Nanobody mutants against a Methylomonas PEP-CTERM protein

Target, a PEP-CTERM protein-sorting domain-containing protein from Methylomonas: MFRKTLIASLLCLSTVEANAALSSGDLAFTSFNADEDGWSLVTFVDIAADSTIYFSDNEWDGSAFNSGESFHTWNTGLAGISAGTVIRFSSIDTDARTASFGTLSGSGSNFGISATSETIYAYLGSDINTPSTFLTGISSEGTANLTPAGLADGINAVVLTNSADYAEYIGARAGEVNFSDYRTQVNNAANWSILVGGAQEAQIPDTTSFSAVPVPGAVWLFGSALACFTAVGGRRKA

Starting nanobody, numbered sequentially along the chain: QVQLQESGGGLVQPGGSLRLSCAASGTISRLTTGGWYRQAPGKERELVASIFSDGYTAYAESVEGRFTISRDNVKNTLYLQMNSLKPEDTAMYYCRDLDNLSWGQGTQVTVSS

A model of the two together, with the target as the first chain:
Amino acid sequence: MFRKTLIASLLCLSTVEANAALSSGDLAFTSFNADEDGWSLVTFVDIAADSTIYFSDNEWDGSAFNSGESFHTWNTGLAGISAGTVIRFSSIDTDARTASFGTLSGSGSNFGISATSETIYAYLGSDINTPSTFLTGISSEGTANLTPAGLADGINAVVLTNSADYAEYIGARAGEVNFSDYRTQVNNAANWSILVGGAQEAQIPDTTSFSAVPVPGAVWLFGSALACFTAVGGRRKA
Amino acid sequence: QVQLQESGGGLVQPGGSLRLSCAASGTISRLTTGGWYRQAPGKERELVASIFSDGYTAYAESVEGRFTISRDNVKNTLYLQMNSLKPEDTAMYYCRDLDNLSWGQGTQVTVSS
């Protein structure tokens, strides 16, 4: 009874603080499968319950998406998603589409993802055609379709080689102090395994969660840790 | 609704420095995630530097070590300190709130020998 009540209180405090909207670079792709079809994401921040995130493989020119491809809508589910979680999106081109957290729905034509010349965005918006914030992107066709979305290779998006049947981040998932310290590592194609050709639909991406070992609130206090210890004497739990 | 106003551009000799400012005016936007872009004549607009809500900063390879992005949360102002300027840095510089699709009007930076 006591331990469960205490844990619930801590979780409630965490979920209240997760009311902040997601921002550009808070997510990153961790896999891409043009044969399955699917992808995966990591989040570097807590995601609030009942968040709506859109995906598009229609290209954004700065004002509008083009047409002829598909959109997906991800509802993150009734519980929040913790920072470091990897979310797998499977069979995105069929009615069997799923997300490992929450639900995934599709609209438009159910087209397969191409191994070549493909850009996928993850974004917030008032609807699928009205983006407000591009969270991240993955592209096998260079940067031209990323820049109009406020996305840049190695920063808040990743550019793969043009001809990626299956690609997956193979770098570190542990050892950093902050989850955001992984952002440039995950968005660096040099840290990916990229498979060209072959039948890749059976590949299962690594969904191992990322972990961070935060330095206690003293990261800012590296030069002022003594002042913090002096003030901590007044910090008692009631 | 966000309105962004860049300032601090100008003409400078190679090796010189400039500091660009971007002031946000509006009801709720504070440039918590923001970026500086540039566009040289005949080239596409490119992201130069970004600062994220957690304070993380990232830079294009061409400017890393020379440019520094920073933010003043009280003034809702984004800065770009540009040091060791090169002729290749000549461009129109734009700030952007990356949490909406807002652009500034731009400020010209010209580095000429």

All structures and binding outcomes here were computed rather than measured.

1. The first mutant changed the binder's tyrosine 56 to arginine and tyrosine 59 to histidine in CDR2, and arginine 96 to histidine in CDR3. Tyr56 had packed against and hydrogen-bonded to target Thr184, Tyr59 had no steady contact, and Arg96 had grazed target Thr147 through Gly150. The mutant was expected to be a much weaker binder than the starting design. It could not be placed reliably on the target, and no single change could be blamed.

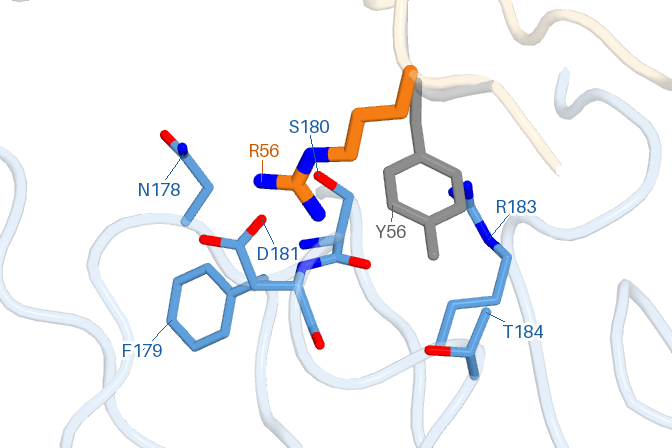
Tyrosine 56 to arginine, overlaid on the earlier pose near target Ser180, Arg183 and Thr184, with the old side chain gray, the new one orange and target residues blue. Each close-up shows one of several predicted models, with close polar atoms joined by dashes; the text follows the consensus of the predictions, so the two can differ.

2. Leucine 101 to threonine altered a CDR3 residue that had rested on target Pro131 and Phe134. Expected to be a stronger binder, this became the best design so far. Thr101 kept both contacts and added target Trp60 and Ser132, so a smaller, partly polar side chain may have fitted this strand better. Binder Asp99 gained packing on target Thr133, while binder Phe52 lost target Gly25 and binder Tyr56 lost its hydrogen bond.

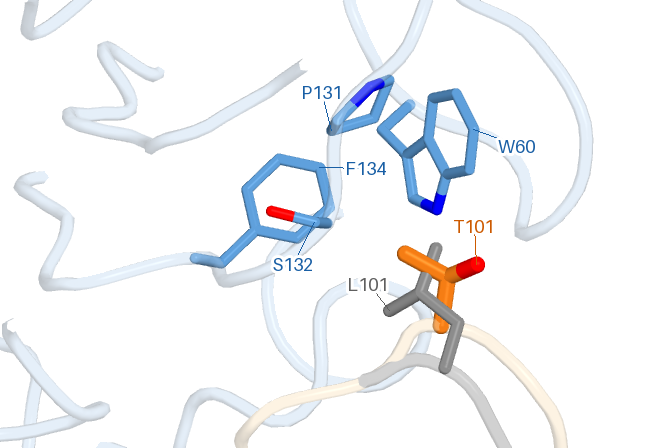
Leucine 101 to threonine beside target Trp60, Pro131, Ser132 and Phe134.

3. Phenylalanine 52 to methionine replaced a CDR2 ring that lay against target Ser24, Ile155 and Asn156. The result was expected to be a much weaker binder than mutant 2. No dependable binding arrangement emerged, perhaps because a flexible chain could not replace the ring's flat packing surface.

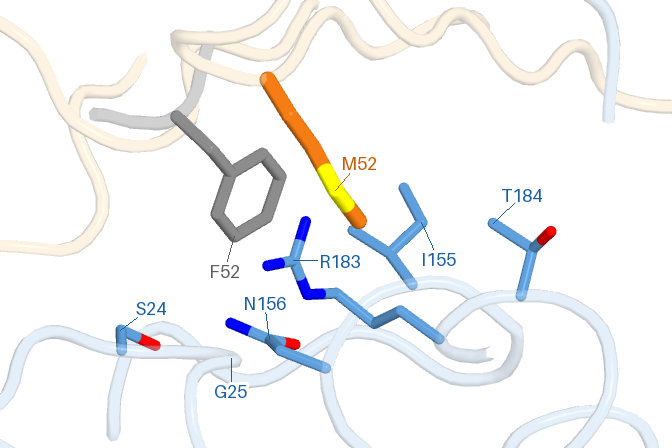
Phenylalanine 52 to methionine near target Ser24, Ile155 and Asn156.

4. Next came aspartate 99 to tyrosine in CDR3. Asp99 had packed against target Ser23 and Thr133 and hydrogen-bonded to Ser23, to the Ser24 backbone and, through its own backbone, to Thr133. A much weaker binder was expected. Its placement was uncertain, and the bulky ring probably could not reproduce the carboxylate's close hydrogen bonds.

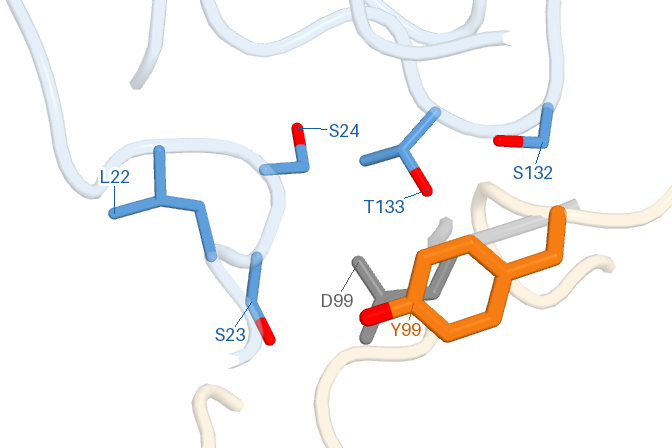
Aspartate 99 to tyrosine, overlaid on the earlier pose near target Ser23, Ser24 and Thr133.

5. Phenylalanine 52 to tryptophan enlarged the binder's ring against target Ser24, Ile155 and Asn156. This mutant was expected to be a weaker binder. Trp52 kept the same partners, but binder Thr101 lost target Trp60. The site seemed to favor an aromatic ring, with phenylalanine the better size.

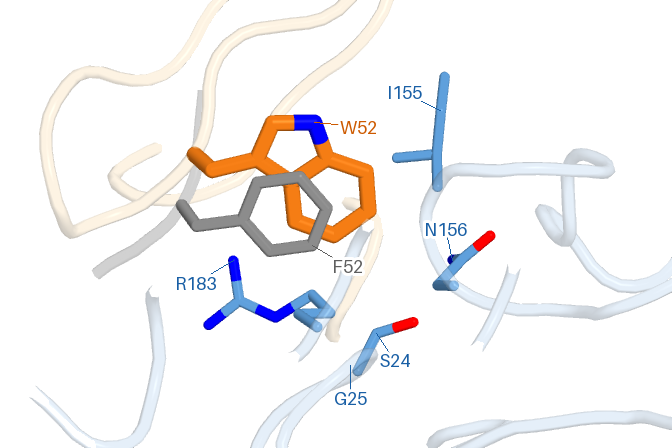
Phenylalanine 52 to tryptophan beside target Ser24, Ile155 and Asn156.

6. The binder's serine 50 to tyrosine, phenylalanine 52 to lysine and leucine 98 to tryptophan were tried together. In CDR2, Ser50 had brushed target Ile155 and Phe52 had lain against target Ser24, Ile155 and Asn156, while Leu98 in CDR3 had rested on target Gly150. The combination was expected to be a much weaker binder. It had no reliable pose. Losing the ring at 52 could have been enough, though either added bulky group may have contributed.

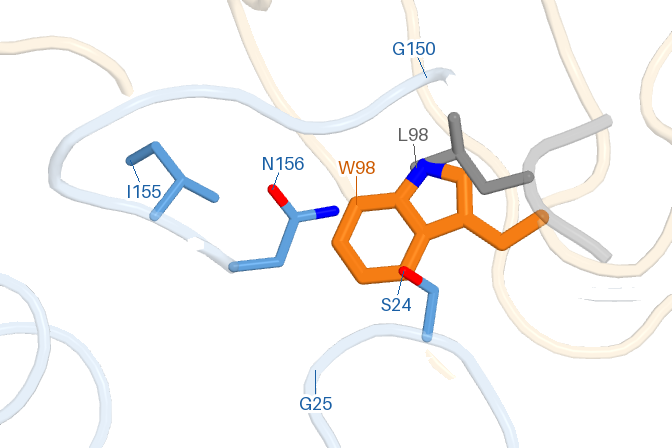
Leucine 98 to tryptophan near target Ser24, Gly150 and Ile155.

7. This mutant combined the binder's tyrosine 56 to isoleucine, alanine 58 to valine and asparagine 100 to proline. Tyr56 and Ala58 in CDR2 had contacted target Thr184 and Ile155 respectively, and Asn100 in CDR3 had shared a backbone hydrogen bond with target Ser132. It was expected to be a much weaker binder, and no convincing complex was modelled. Proline, rigid and lacking an amide hydrogen, may have disrupted the backbone pairing, but its effect was not isolated.

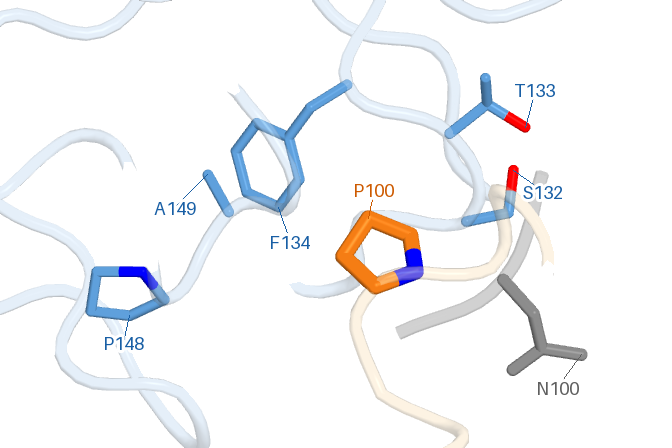
Asparagine 100 to proline, overlaid on the earlier pose near target Ser132, Thr133 and Phe134.

8. Asparagine 100 to tyrosine changed only the binder residue paired with the backbone of target Ser132. Again the expectation was a much weaker binder. The pose was unresolved. A backbone contact did not explain this side-chain preference, though asparagine may have helped shape the loop.

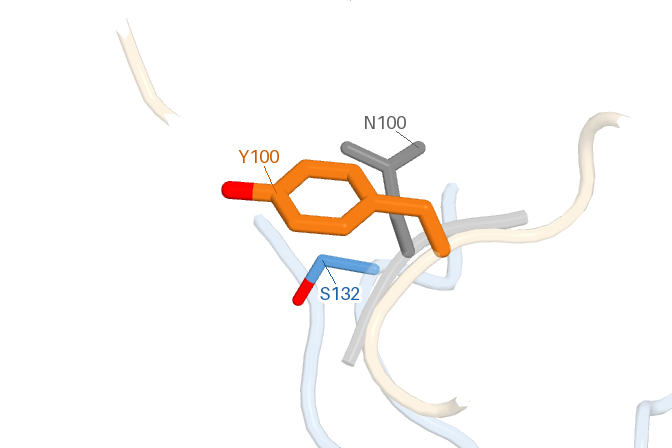
Asparagine 100 to tyrosine beside target Ser132.

9. Threonine 33 to alanine shortened a CDR1 residue that had lightly touched target Ser23 and Ser24. The mutant was expected to be a much stronger binder and replaced mutant 2 as the best design so far. Ala33 only grazed target Ser23, so the contacts did not explain the gain. Trimming the side chain possibly relieved crowding.

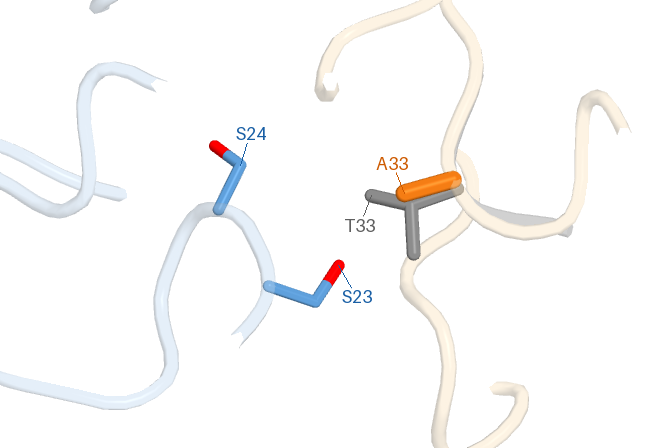
Threonine 33 to alanine near target Ser23 and Ser24.

10. Serine 53 to valine and tyrosine 56 to phenylalanine in CDR2 accompanied arginine 96 to methionine in CDR3. Ser53 had skimmed target Ser23 and Asp26, and Tyr56 had rested on target Thr184. Arg96 by then packed against target Gly150 and hydrogen-bonded to the Pro148 backbone. A stronger binder was expected, and all three changes joined the best design so far. Val53 packed against target Ser23, Phe56 kept target Thr184, and Met96 lay on target Ala149 and Gly150. Binder Leu98 and Trp103 reached target Ser24 and Pro148 respectively. Binder Thr101 gained a backbone hydrogen bond with target Ser132 but left Pro131, and binder Asp99 lost its packing on target Thr133. Nonpolar side chains may have seated the loops better, though no change could be credited alone.

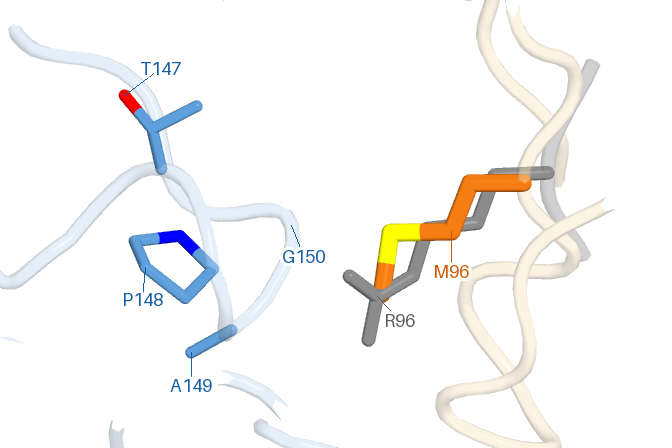
Arginine 96 to methionine beside target Thr147, Pro148, Ala149 and Gly150.

11. Phenylalanine 56 to leucine removed the binder's ring from target Thr184. Compared with mutant 10, this was expected to be a weaker binder. Leu56 made only glancing contact with target Ser180 and Arg183, suggesting that an aromatic ring reached this helix better.

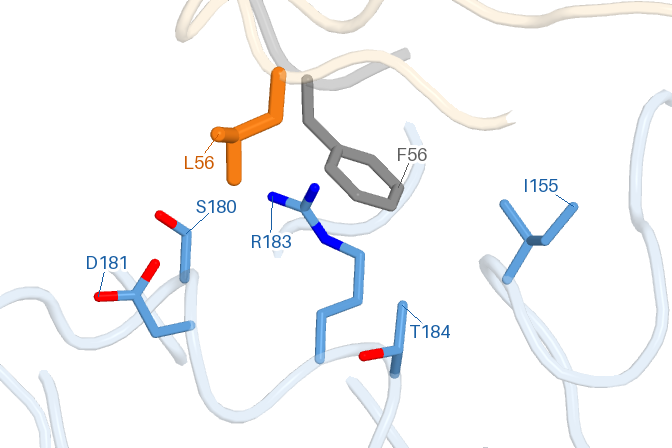
Phenylalanine 56 to leucine near target Ser180, Arg183 and Thr184.

12. Aspartate 99 to tyrosine was repeated in the newer binder, where Asp99 still hydrogen-bonded to target Ser23, Ser24 and Thr133. It was again expected to be a much weaker binder. Tyr99 kept only its backbone bond to Thr133, and binder Leu98 and Trp103 lost target Ser24 and Pro148. The ring apparently disturbed nearby packing as well as costing hydrogen bonds.

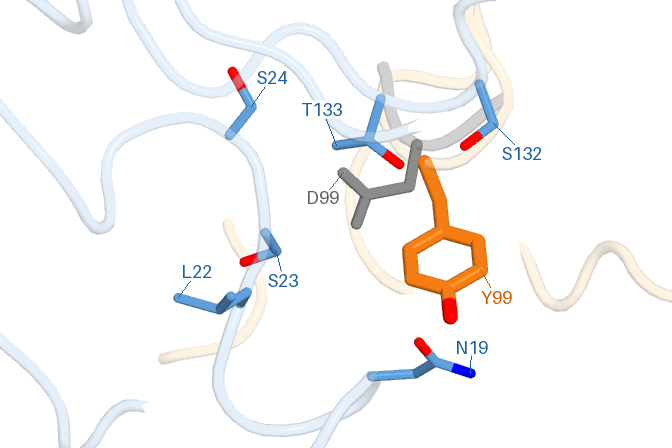
Aspartate 99 to tyrosine beside target Ser23, Ser24 and Thr133.

13. Serine 50 to tryptophan altered the CDR2 residue in faint contact with target Ile155. The mutant was expected to be a much weaker binder. It found no clear position on the target, probably because there was too little room for a large ring, consistent with the tyrosine in mutant 6.

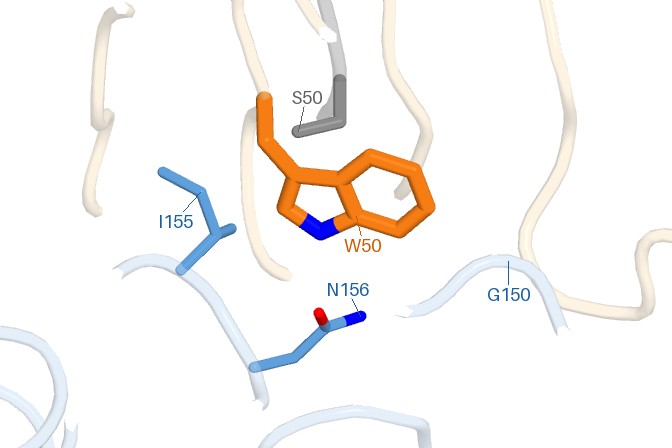
Serine 50 to tryptophan near target Gly150, Ile155 and Asn156.

14. Aspartate 99 to serine shortened the binder side chain bonded to target Ser23 and Ser24. The expected result was a weaker binder. Ser99 retained only its backbone bond to target Thr133. Serine probably lacked the carboxylate's reach but spared the neighboring contacts that tyrosine had disturbed.

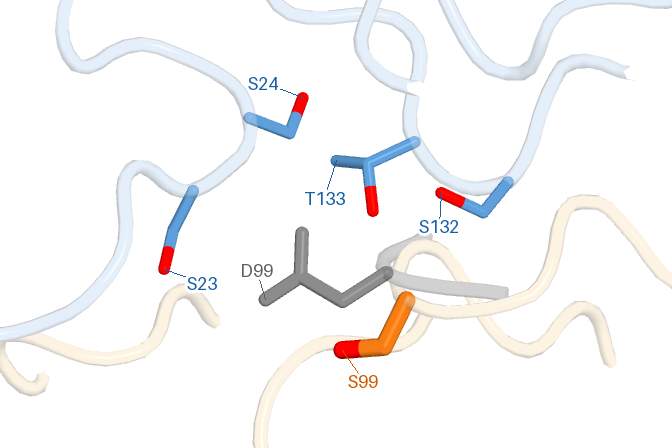
Aspartate 99 to serine beside target Ser23, Ser24 and Thr133.

15. Phenylalanine 52 to arginine put a charge where the binder had contacted target Ser24, Ile155 and Asn156. This was expected to be a much weaker binder, with no trustworthy pose. As with methionine and lysine, loss of the ring was a likely cause, possibly compounded by repulsion from target Arg183.

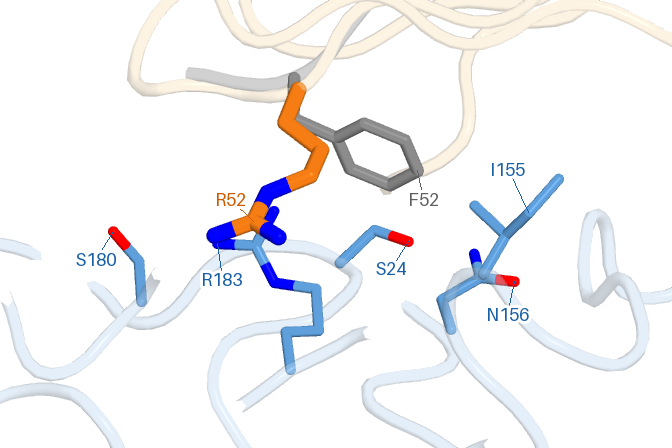
Phenylalanine 52 to arginine, overlaid on the earlier pose near target Ser24, Ile155, Asn156 and Arg183.

Mutant 10 was the best overall, with a confidently modelled interface, and was expected to be a much stronger binder than the starting nanobody. It carried threonine 33 to alanine, serine 53 to valine, tyrosine 56 to phenylalanine, arginine 96 to methionine and leucine 101 to threonine.

Final sequence: QVQLQESGGGLVQPGGSLRLSCAASGTISRLTAGGWYRQAPGKERELVASIFVDGFTAYAESVEGRFTISRDNVKNTLYLQMNSLKPEDTAMYYCMDLDNTSWGQGTQVTVSS

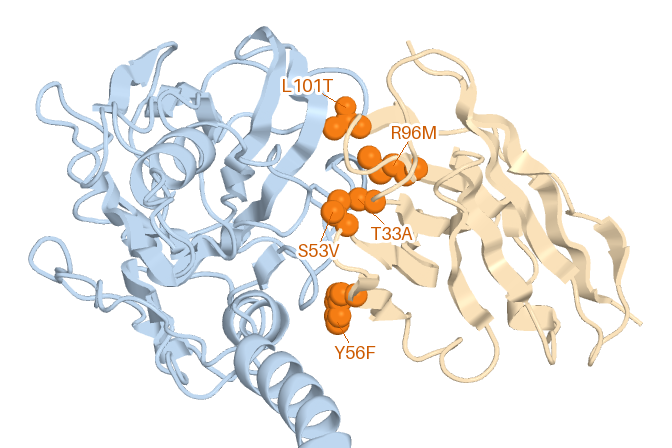
The final complex, with the target pale blue, the binder pale orange and side chains that differ from the start as orange spheres.

In CDR2, the predictions favored phenylalanine at 52 against target Ser24, Ile155 and Asn156, and an aromatic ring at 56 against target Thr184. Binder Asp54, never varied, added a hydrogen bond to target Ser180 and a salt bridge to target Arg183. In CDR3, they favored aspartate at 99 for hydrogen bonds to target Ser23 and Ser24, followed by asparagine at 100 and threonine at 101, both paired with the backbone of target Ser132. A small alanine was preferred at binder position 33, and nonpolar Val53, Phe56 and Met96 were favored as a set. The predictions argued against large rings at binder positions 50, 99 and 100, leucine at 56, serine at 99, and flexible, charged or larger replacements for Phe52.